Engineer: The target is a TusA-related sulfurtransferase from Clostridium gasigenes, and the binder is an antibody Fv, numbered sequentially along each chain.

Target: MILIDGRGLSCPQPVVLTKKGLVEDKKGIDILVDCNTAKQNIIRYCEGVGYKVTIESKDEDILLKIRK

Starting design: VH: QVQLVQSGAEVKKPGASVKVSCKASGYIFRTFALSWVRQAPGQGIEWMGWINHLAGMANYAQKVQGRVTMTTDRSTSTAYMDLRSLRSDDTAVYYCARPDFDTLEIPPGLKLEPVWGQGTTVTVSS VL: DVVMTQSPLSLPVTLGQPASISCRSSQSAVNNNGNTRLNWFQQRPGQSPRRLIYKGSNRDSGVPDRFSGSGSGTDFTLKISRVEAEDVGFYYCMQRLHRPYTFGGGTKVEIK

Co-folded model of the target and the binder:
């Protein structure tokens, strides 16, 4: 599974990376973010296009596991 | 074995170009992003840029803007830094690195840590 | 870009004495949750850098307890309580809150 590093980026870059990653692997991707806004925006996008999102905290970062 | 292995030393004349390669073990390459830094003799580390391997998005330091291109080849798990119009003050050891990861376990049992290539010496002399 | 300023640039120290290195960030390296995104790296002569301290104050695995990190907001300090011969080299702070993640200019530690 591909892991994308979306930390340190301002809106809308984490969602843009998520979209690009799902084009590369339609089964799913993992993405790291470092703020709740990025997390919420990614969840909203992914659920709107038919993906499920599982959330794990990795230290102070947030790992989003995105699967169909 | 988590490694970044860089291409060998280069000697160049002013005005030439250099392309440094950085081959990652497969799992490191998948866990993005990769930075390029350099260290001139007797000097500290200077950040040059970073790239997200999947997105093809690169950001370059202002002092090298316009002279550098950072690319990736996913089929070979290799990143490249191409620095053009070389000057004597580009003489440095160039590193590819992932200095910004804390402990991350992917897959279970495999911890990811900061990793640095061994360095590539580029000498620019007349 | 976030500018990281270290002082001193050169730090000659008598063996067995303490050393202190300052790092100032042009923007806060502490996120909205109060978590510090500031690392310290050591580079021994002829070697690639290694991480010493993460999150401002946490020692990495295998790092001697004579190394300590402290600070908040924009001002951070790395201390070596008793400098040993193996501590010679360059030390860098790095912020990892705002991309691009940026390094300080480095501090060269050497024995008098």
């Amino acid at each position: 599974m591909i892991l994308i590093d979306g930390r340190g980026l301002s809106c809308p870059q984490p969602v843009v990376l998520t979209k690009k990653g799902l084009v590369e692997d339609k089964k799913g991707i993992d993405i790291l973010v470092d703020c709740n806004t990025a997390k919420q925006n990614i969840i909203r996008y992914c659920e709107g296009v038919g993906y499920k999102v599982t959330i794990e905290s990795k230290d102070e970062d947030i790992l989003l596991k995105i699967r169909k | 074995q988590v490694q970044l292995v860089q291409s060998g030393a280069e000697v160049k004349k002013p005005g030439a170009s250099v392309k440094v390669s950085c081959k990652a073990s497969g799992y490191i390459f998948r866990t993005f992003a990769l930075s390029w830094v350099r260290q001139a003799p007797g000097q500290g580390i200077e950040w040059m840029g970073w790239i997200n391997h999947l997105a093809g998005m690169a950001n370059y330091a202002q002092k090298v803007q316009g002279r550098v291109t950072m690319t990736t080849d996913r089929s070979t798990s290799t990143a490249y830094m191409d620095l053009r119009s070389l000057r004597s003050d580009d003489t440095a050891v160039y590193y590819c690195a992932r200095p910004d990861f804390d402990t991350l376990e992917i897959p279970p049992g495999l911890k990811l840590e900061p990793v640095w290539g061994q360095g590539t010496t580029v000498t620019v002399s007349s | 870009d976030v500018v990281m300023t270290q002082s001193p640039l050169s730090l000659p120290v008598t063996l067995g004495q303490p050393a202190s290195i300052s790092c100032r960030s042009s923007q806060s390296a502490v996120n909205n949750n109060g978590n510090t995104r500031l690392n310290w790296f050591q580079q021994r002569p002829g070697q690639s850098p290694r991480r010493l301290i993460y999150k401002g104050s946490n020692r990495d695995s295998g790092v001697p307890d004579r190394f300590s990190g402290s600070g908040s907001g924009t001002d951070f300090t790395l201390k070596i309580s008793r400098v040993e011969a193996e501590d010679v080299g360059f030390y860098y702070c790095m912020q990892r809150l705002h991309r691009p993640y940026t390094f300080g200019g480095g501090t060269k530690v050497e024995i008098k």

What is the site like?

Analyst: It combines the target's hydrophobic Leu3, Leu9 and Leu17 with charged Asp5, Arg7 and an acidic stretch from Asp59 to Asp61. All structures and binding outcomes here are computer predictions, not measurements.

Engineer: Is binding enhanced by swapping heavy-chain Asp102 to Ser and light-chain Arg99 to Val?

Analyst: No, predicted binding is diminished, and no reliable pose emerges. Arg99 forms a salt bridge with target Asp5 and hydrogen bonds to the Arg7 and Gly8 backbone. Valine's side chain can do neither, which probably outweighs removing Asp102 from an acidic neighbourhood.

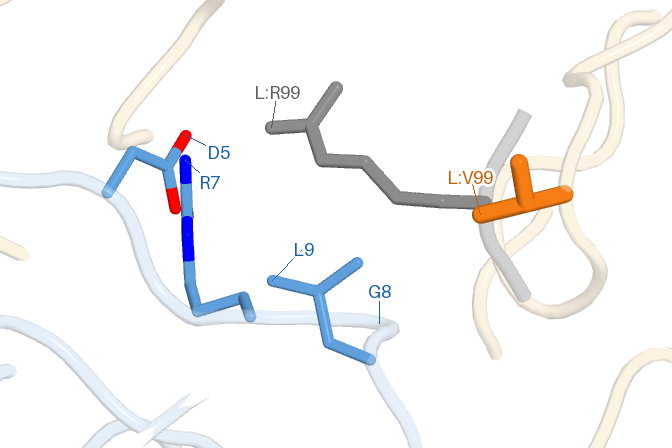
Light-chain Arg99 to Val, overlaid on the earlier pose near Asp5, Arg7, Gly8 and Leu9, with the old side chain gray, the new orange and the target blue. Here and below, any dashes link polar atoms that lie close in one sampled model; the text counts only contacts that most of the models share.

Engineer: Is light-chain Asn32 to Asp likely to be harmful?

Analyst: No, it is likely beneficial, and this mutant becomes the parent sequence. Asn32, in CDR-L1, has no lasting contact. Aspartate rests against target Cys35 and hydrogen bonds to Thr37 and the Asn36 backbone, while light-chain Asn31 gains a bond to target Asp34's backbone. A carboxylate plausibly suits the hydrogen-bond donors at the start of this helix.

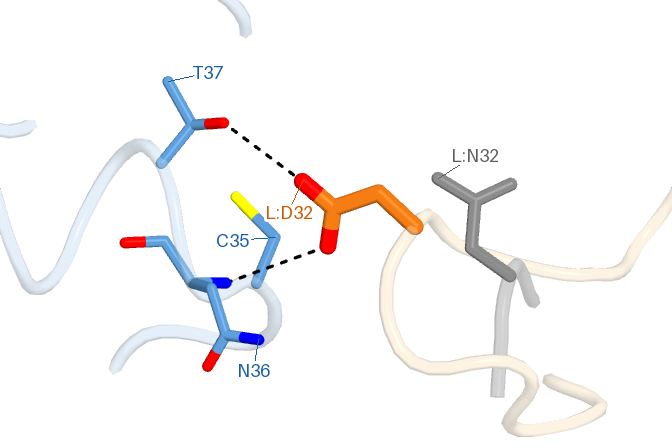
Light-chain Asn32 to Asp beside target Cys35, Asn36 and Thr37.

Engineer: Is light-chain Asn33 to Ser with Asn58 to Asp worse than the parent sequence?

Analyst: Yes, far worse in the prediction. Serine keeps the hydrogen bond to target Asn36, while position 58 loses a faint contact with target Asp59. Repulsion between the aspartates is possible, but the contacts don't explain so large a drop.

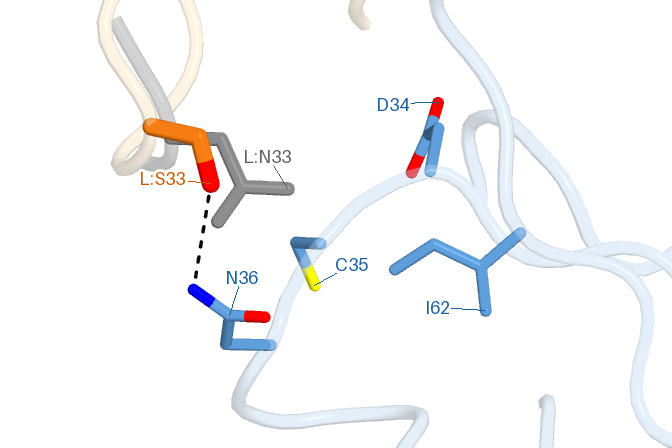
Light-chain Asn33 to Ser near target Cys35, Asn36 and Ile62.

Engineer: Can heavy-chain Met57 to Ile with light-chain Asn33 to Leu be regarded as beneficial?

Analyst: Yes, the pair is predicted to help, and both carry forward. Leu33 trades the Asn36 hydrogen bond for packing against target Cys35, Asn36 and Ile62. Ile57 keeps target Leu17 but loses Leu9 and Gln13. Leucine's nonpolar contact may drive the gain, though neither swap is isolated.

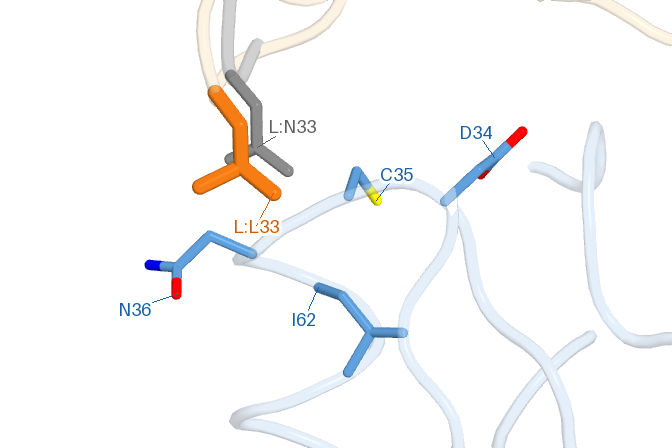
Light-chain Asn33 to Leu near target Cys35, Asn36 and Ile62.

Engineer: Do heavy-chain Phe32 to Leu, Ala33 to Thr, Asn52 to Gln and Leu54 to Phe enhance binding?

Analyst: Yes, predicted binding is enhanced, and all four join the parent sequence. In CDR-H2, Phe54 keeps leucine's contacts with target Ile4 and Glu24 and adds Lys20 and Gly21, where a helix offers room for a flat ring. The longer Gln52 turns a glancing contact with target Asp5 into a hydrogen bond to its backbone. Position 32 loses target Leu3, and 33 still only grazes Asp5. The credit belongs to the set.

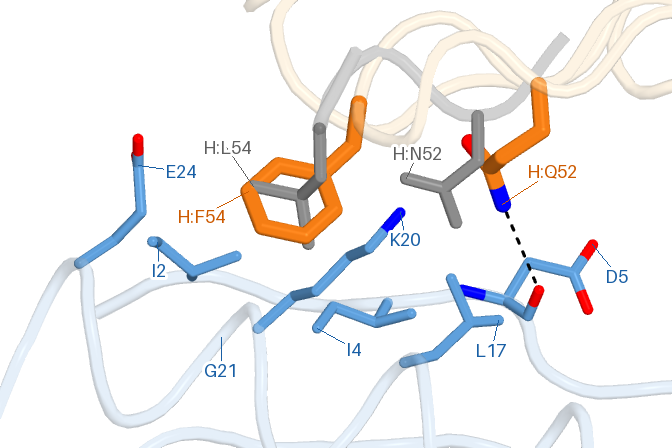
Heavy-chain Leu54 to Phe and Asn52 to Gln near target Ile4, Asp5, Lys20, Gly21 and Glu24.

Engineer: Are heavy-chain Thr31 to Ser and Thr103 to Lys likely to be harmful?

Analyst: No, they are likely neutral, so the parent sequence stays. Serine retains the hydrogen bond to target Leu3's backbone but loses packing against Ile2 and Leu3. Position 103 loses its backbone bond to target Arg7. Those lost contacts appear dispensable.

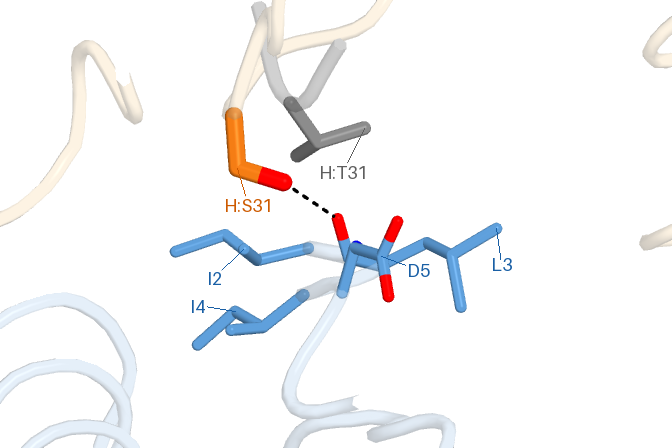
Heavy-chain Thr31 to Ser beside target Ile2 and Leu3.

Engineer: Is a mutant with heavy-chain Thr31 to Ser, Thr33 to Ser and Asp102 to His, plus light-chain Asp32 to Asn, worse?

Analyst: Yes, it is predicted to be far worse. The serines largely preserve their contacts, and His102 loses a salt bridge that Asp102 now makes with target Arg7. Asn32 lets go of target Cys35 through Thr37, and its neighbours lose contacts too. That reverses an earlier gain, making it the leading suspect.

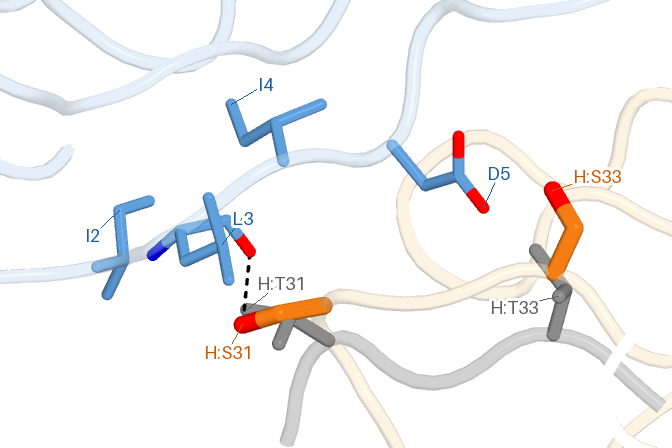
Heavy-chain Thr31 to Ser and Thr33 to Ser near target Leu3 and Asp5.

Engineer: Is heavy-chain Thr31 to Ser with light-chain Tyr101 to Leu beneficial?

Analyst: No, the model finds it strongly detrimental. Ser31 still holds target Leu3 and was tolerated earlier, which points toward Leu101. Tyr101 only brushes target Arg7 and Gly8, yet in this mutant light-chain Arg99 loses its Asp5 salt bridge, Gly8 hydrogen bond and Leu9 packing. The ring may brace that arginine.

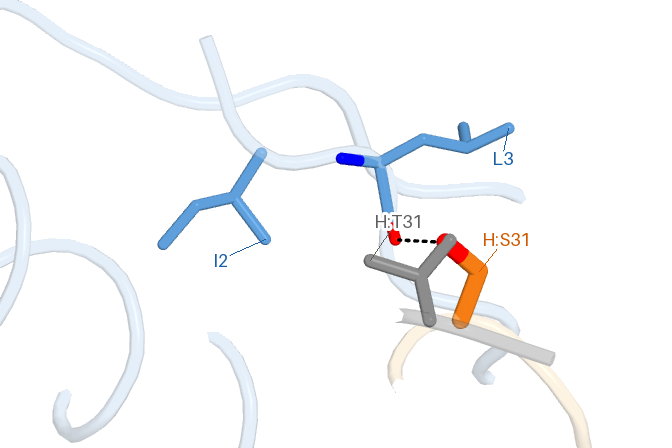
Heavy-chain Thr31 to Ser against target Ile2 and Leu3.

Engineer: Is binding enhanced by heavy-chain Lys111 to Asn with light-chain Tyr101 to Arg?

Analyst: No, predicted binding is greatly diminished, with no dependable pose. Lys111 has no stable target contact to lose. Arg101 would put positive charge near target Arg7 and remove the ring, though the cause remains uncertain.

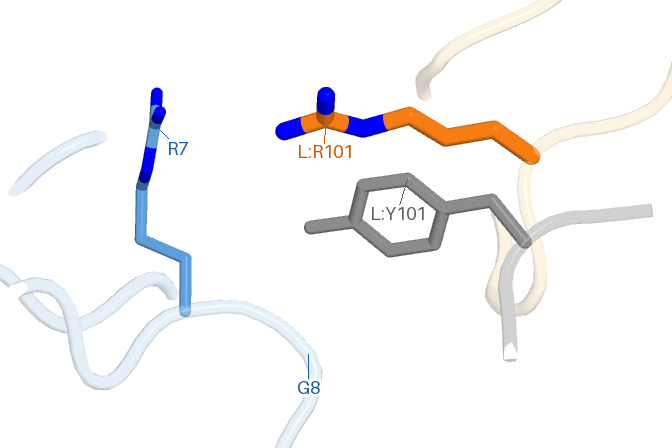
Light-chain Tyr101 to Arg near target Arg7 and Gly8.

Engineer: Is heavy-chain Asp102 to Lys alone likely to be harmful?

Analyst: No, it is likely neutral and isn't kept. The salt bridge with target Arg7 goes, but so does the like charge beside Glu60. Lysine finds no partner, while other CDR-H3 residues pick up target Leu3, Arg7 and Leu32, perhaps compensating.

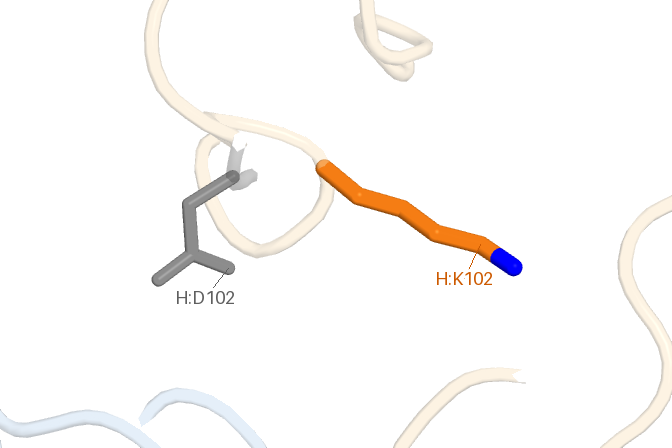
Heavy-chain Asp102 to Lys, with the old binder overlaid on the new pose and no target residue close enough to draw.

Engineer: Is heavy-chain Asp102 to Thr and Thr103 to Lys, with light-chain Arg99 to Tyr and Tyr101 to Trp, worse?

Analyst: Yes, its computed binding is far worse. Thr102 exchanges target Arg7 for Asp59 and Glu60, Lys103 loses Arg7, and Trp101 merely skims Gly8. Tyr99 keeps none of arginine's contacts from Asp5 to Leu9. Since 102 and 103 tolerate other changes, the light-chain swaps look likelier causes.

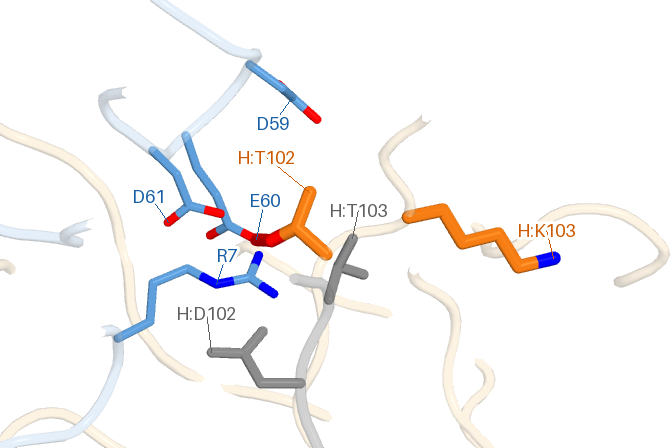
Heavy-chain Asp102 to Thr and Thr103 to Lys near target Arg7, Asp59 and Glu60, with the old binder overlaid on the new pose.

Engineer: Can heavy-chain Leu104 to Arg, with light-chain Tyr54 to Ala, His98 to Tyr and Tyr101 to Ile, be considered beneficial?

Analyst: No, it is predicted to be very detrimental. Position 104 stops packing against target Asp5, and the other three lose marginal contacts. Light-chain Arg99 again loses its Asp5 salt bridge, consistent with a supporting role for Tyr101, although four swaps obscure the cause.

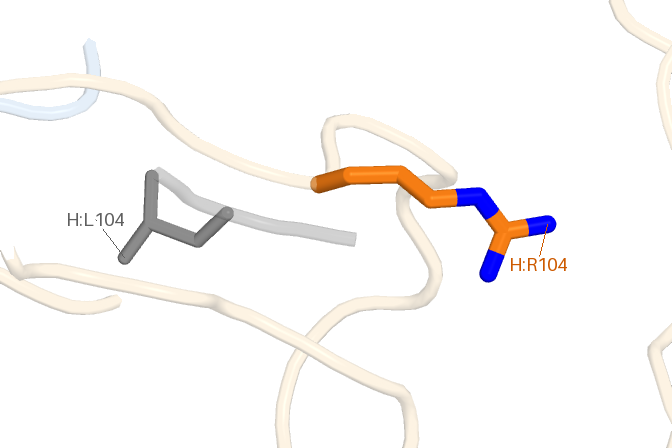
Heavy-chain Leu104 to Arg, with the old binder overlaid on the new pose and no target residue within drawing range.

Engineer: Does heavy-chain Ile28 to Thr enhance binding?

Analyst: No, predicted binding is essentially unaltered. Neither side chain engages the target, so this CDR-H1 position seems to matter little.

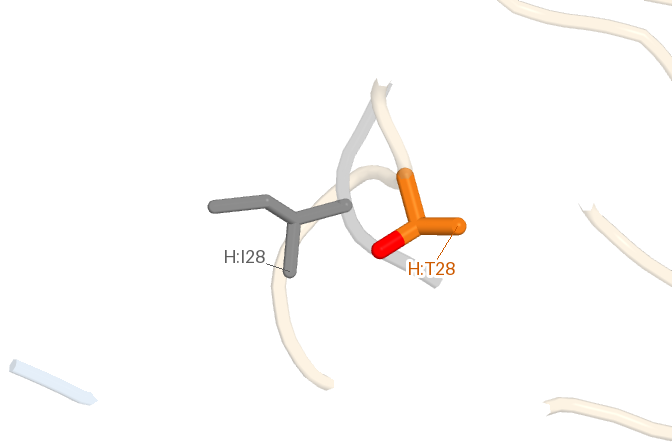
Heavy-chain Ile28 to Thr, with no target residue near enough to draw.

Engineer: Is light-chain Ala29 to Leu likely to be harmful?

Analyst: No, it is likely neutral, and the parent sequence stands. Neither residue settles against the target, and small contact shifts around target Arg7 and Leu9 have no evident net effect.

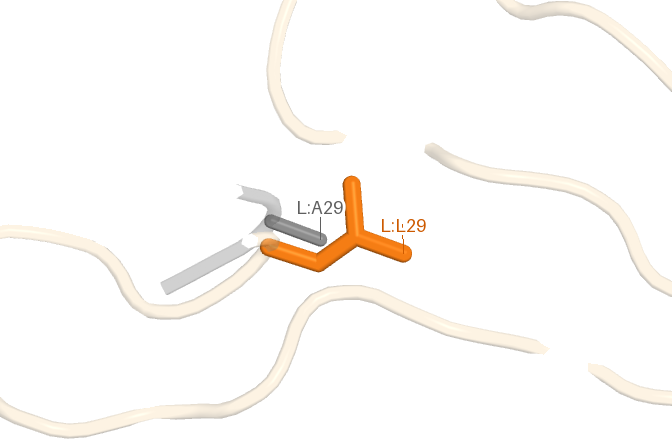
Light-chain Ala29 to Leu, with no target residue close enough to show.

Engineer: Is light-chain Asp32 to Thr with Leu97 to Tyr worse than the parent sequence?

Analyst: Yes, far worse by prediction. Threonine loses the hydrogen bonds to target Asn36 and Thr37, and light-chain Asn31 and Leu33 also shed contacts. Position 97 loses only slight touches on target Gly8 and Asp34. The missing carboxylate is the more plausible cause.

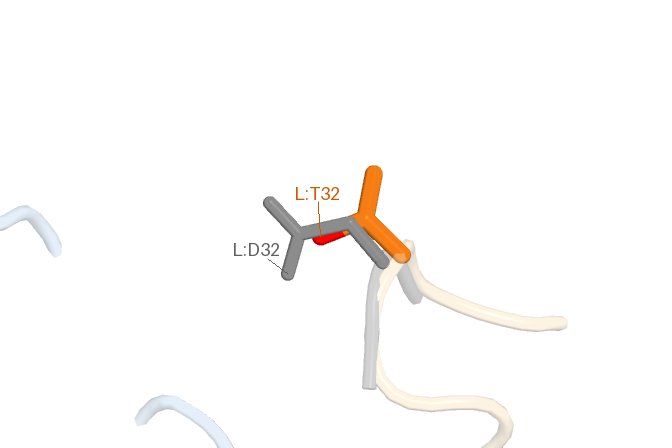
Light-chain Asp32 to Thr, with the old binder overlaid on the new pose and no target residue near enough to show.

Engineer: Is heavy-chain Thr103 to Ser beneficial?

Analyst: No, it is inconsequential in the model. The backbone bond to target Arg7 disappears, as with lysine, again at no apparent cost.

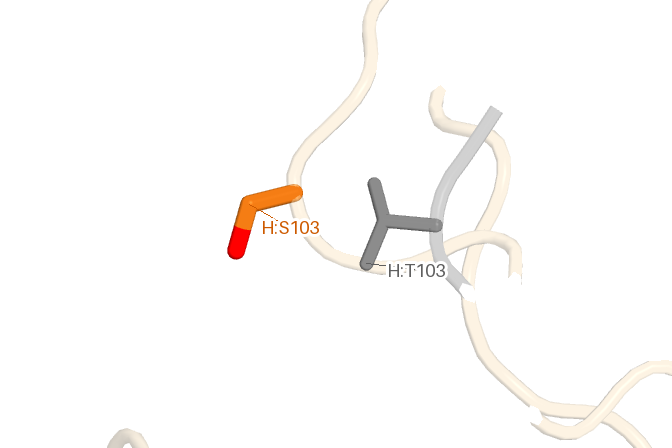
Heavy-chain Thr103 to Ser, with the old binder overlaid on the new pose and no target residue within drawing range.

Engineer: Is binding enhanced by light-chain Asn31 to Trp?

Analyst: No, predicted binding is greatly diminished. Tryptophan lies against target Cys35 but forfeits the hydrogen bond to Asp34's backbone. Light-chain Asp32 also loses Cys35 and Asn36, suggesting the bulky ring displaces it.

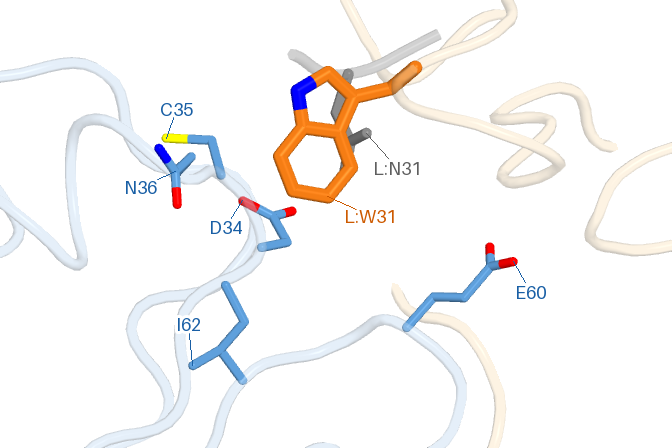
Light-chain Asn31 to Trp near target Asp34, Cys35 and Asn36.

Engineer: Which design is best overall?

Analyst: The parent sequence carrying light-chain Asp32 and Leu33 with heavy-chain Leu32, Thr33, Gln52, Phe54 and Ile57. Its predicted binding is far better than the starting design's, with moderate confidence in the interface.

Final design: VH: QVQLVQSGAEVKKPGASVKVSCKASGYIFRTLTLSWVRQAPGQGIEWMGWIQHFAGIANYAQKVQGRVTMTTDRSTSTAYMDLRSLRSDDTAVYYCARPDFDTLEIPPGLKLEPVWGQGTTVTVSS VL: DVVMTQSPLSLPVTLGQPASISCRSSQSAVNDLGNTRLNWFQQRPGQSPRRLIYKGSNRDSGVPDRFSGSGSGTDFTLKISRVEAEDVGFYYCMQRLHRPYTFGGGTKVEIK

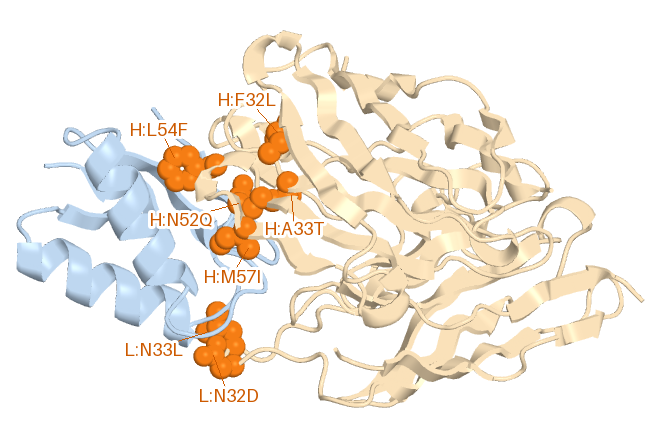
The final complex, with the target pale blue, the binder pale orange and side chains that differ from the start as orange spheres.

Engineer: What does this target want from a binder?

Analyst: The predictions favor a precise light-chain fit along target Asp34 to Thr37: a compact hydrogen-bonding Asn31, a carboxylate at 32 and nonpolar Leu33. They favor light-chain Arg99 against target Asp5 to Leu9, apparently supported by Tyr101, while light-chain Arg37, Lys55 and Arg96 meet the acidic stretch. On the heavy chain, the favored combination has an aromatic ring at 54 against the helix and Gln52 reaching target Asp5's backbone. Heavy-chain 28, 102 and 103 and light-chain 29 look tolerant. Avoid bulk at light-chain 31 and losing the charge at light-chain 32 or 99, and be wary of replacing Tyr101, however little it touches the target.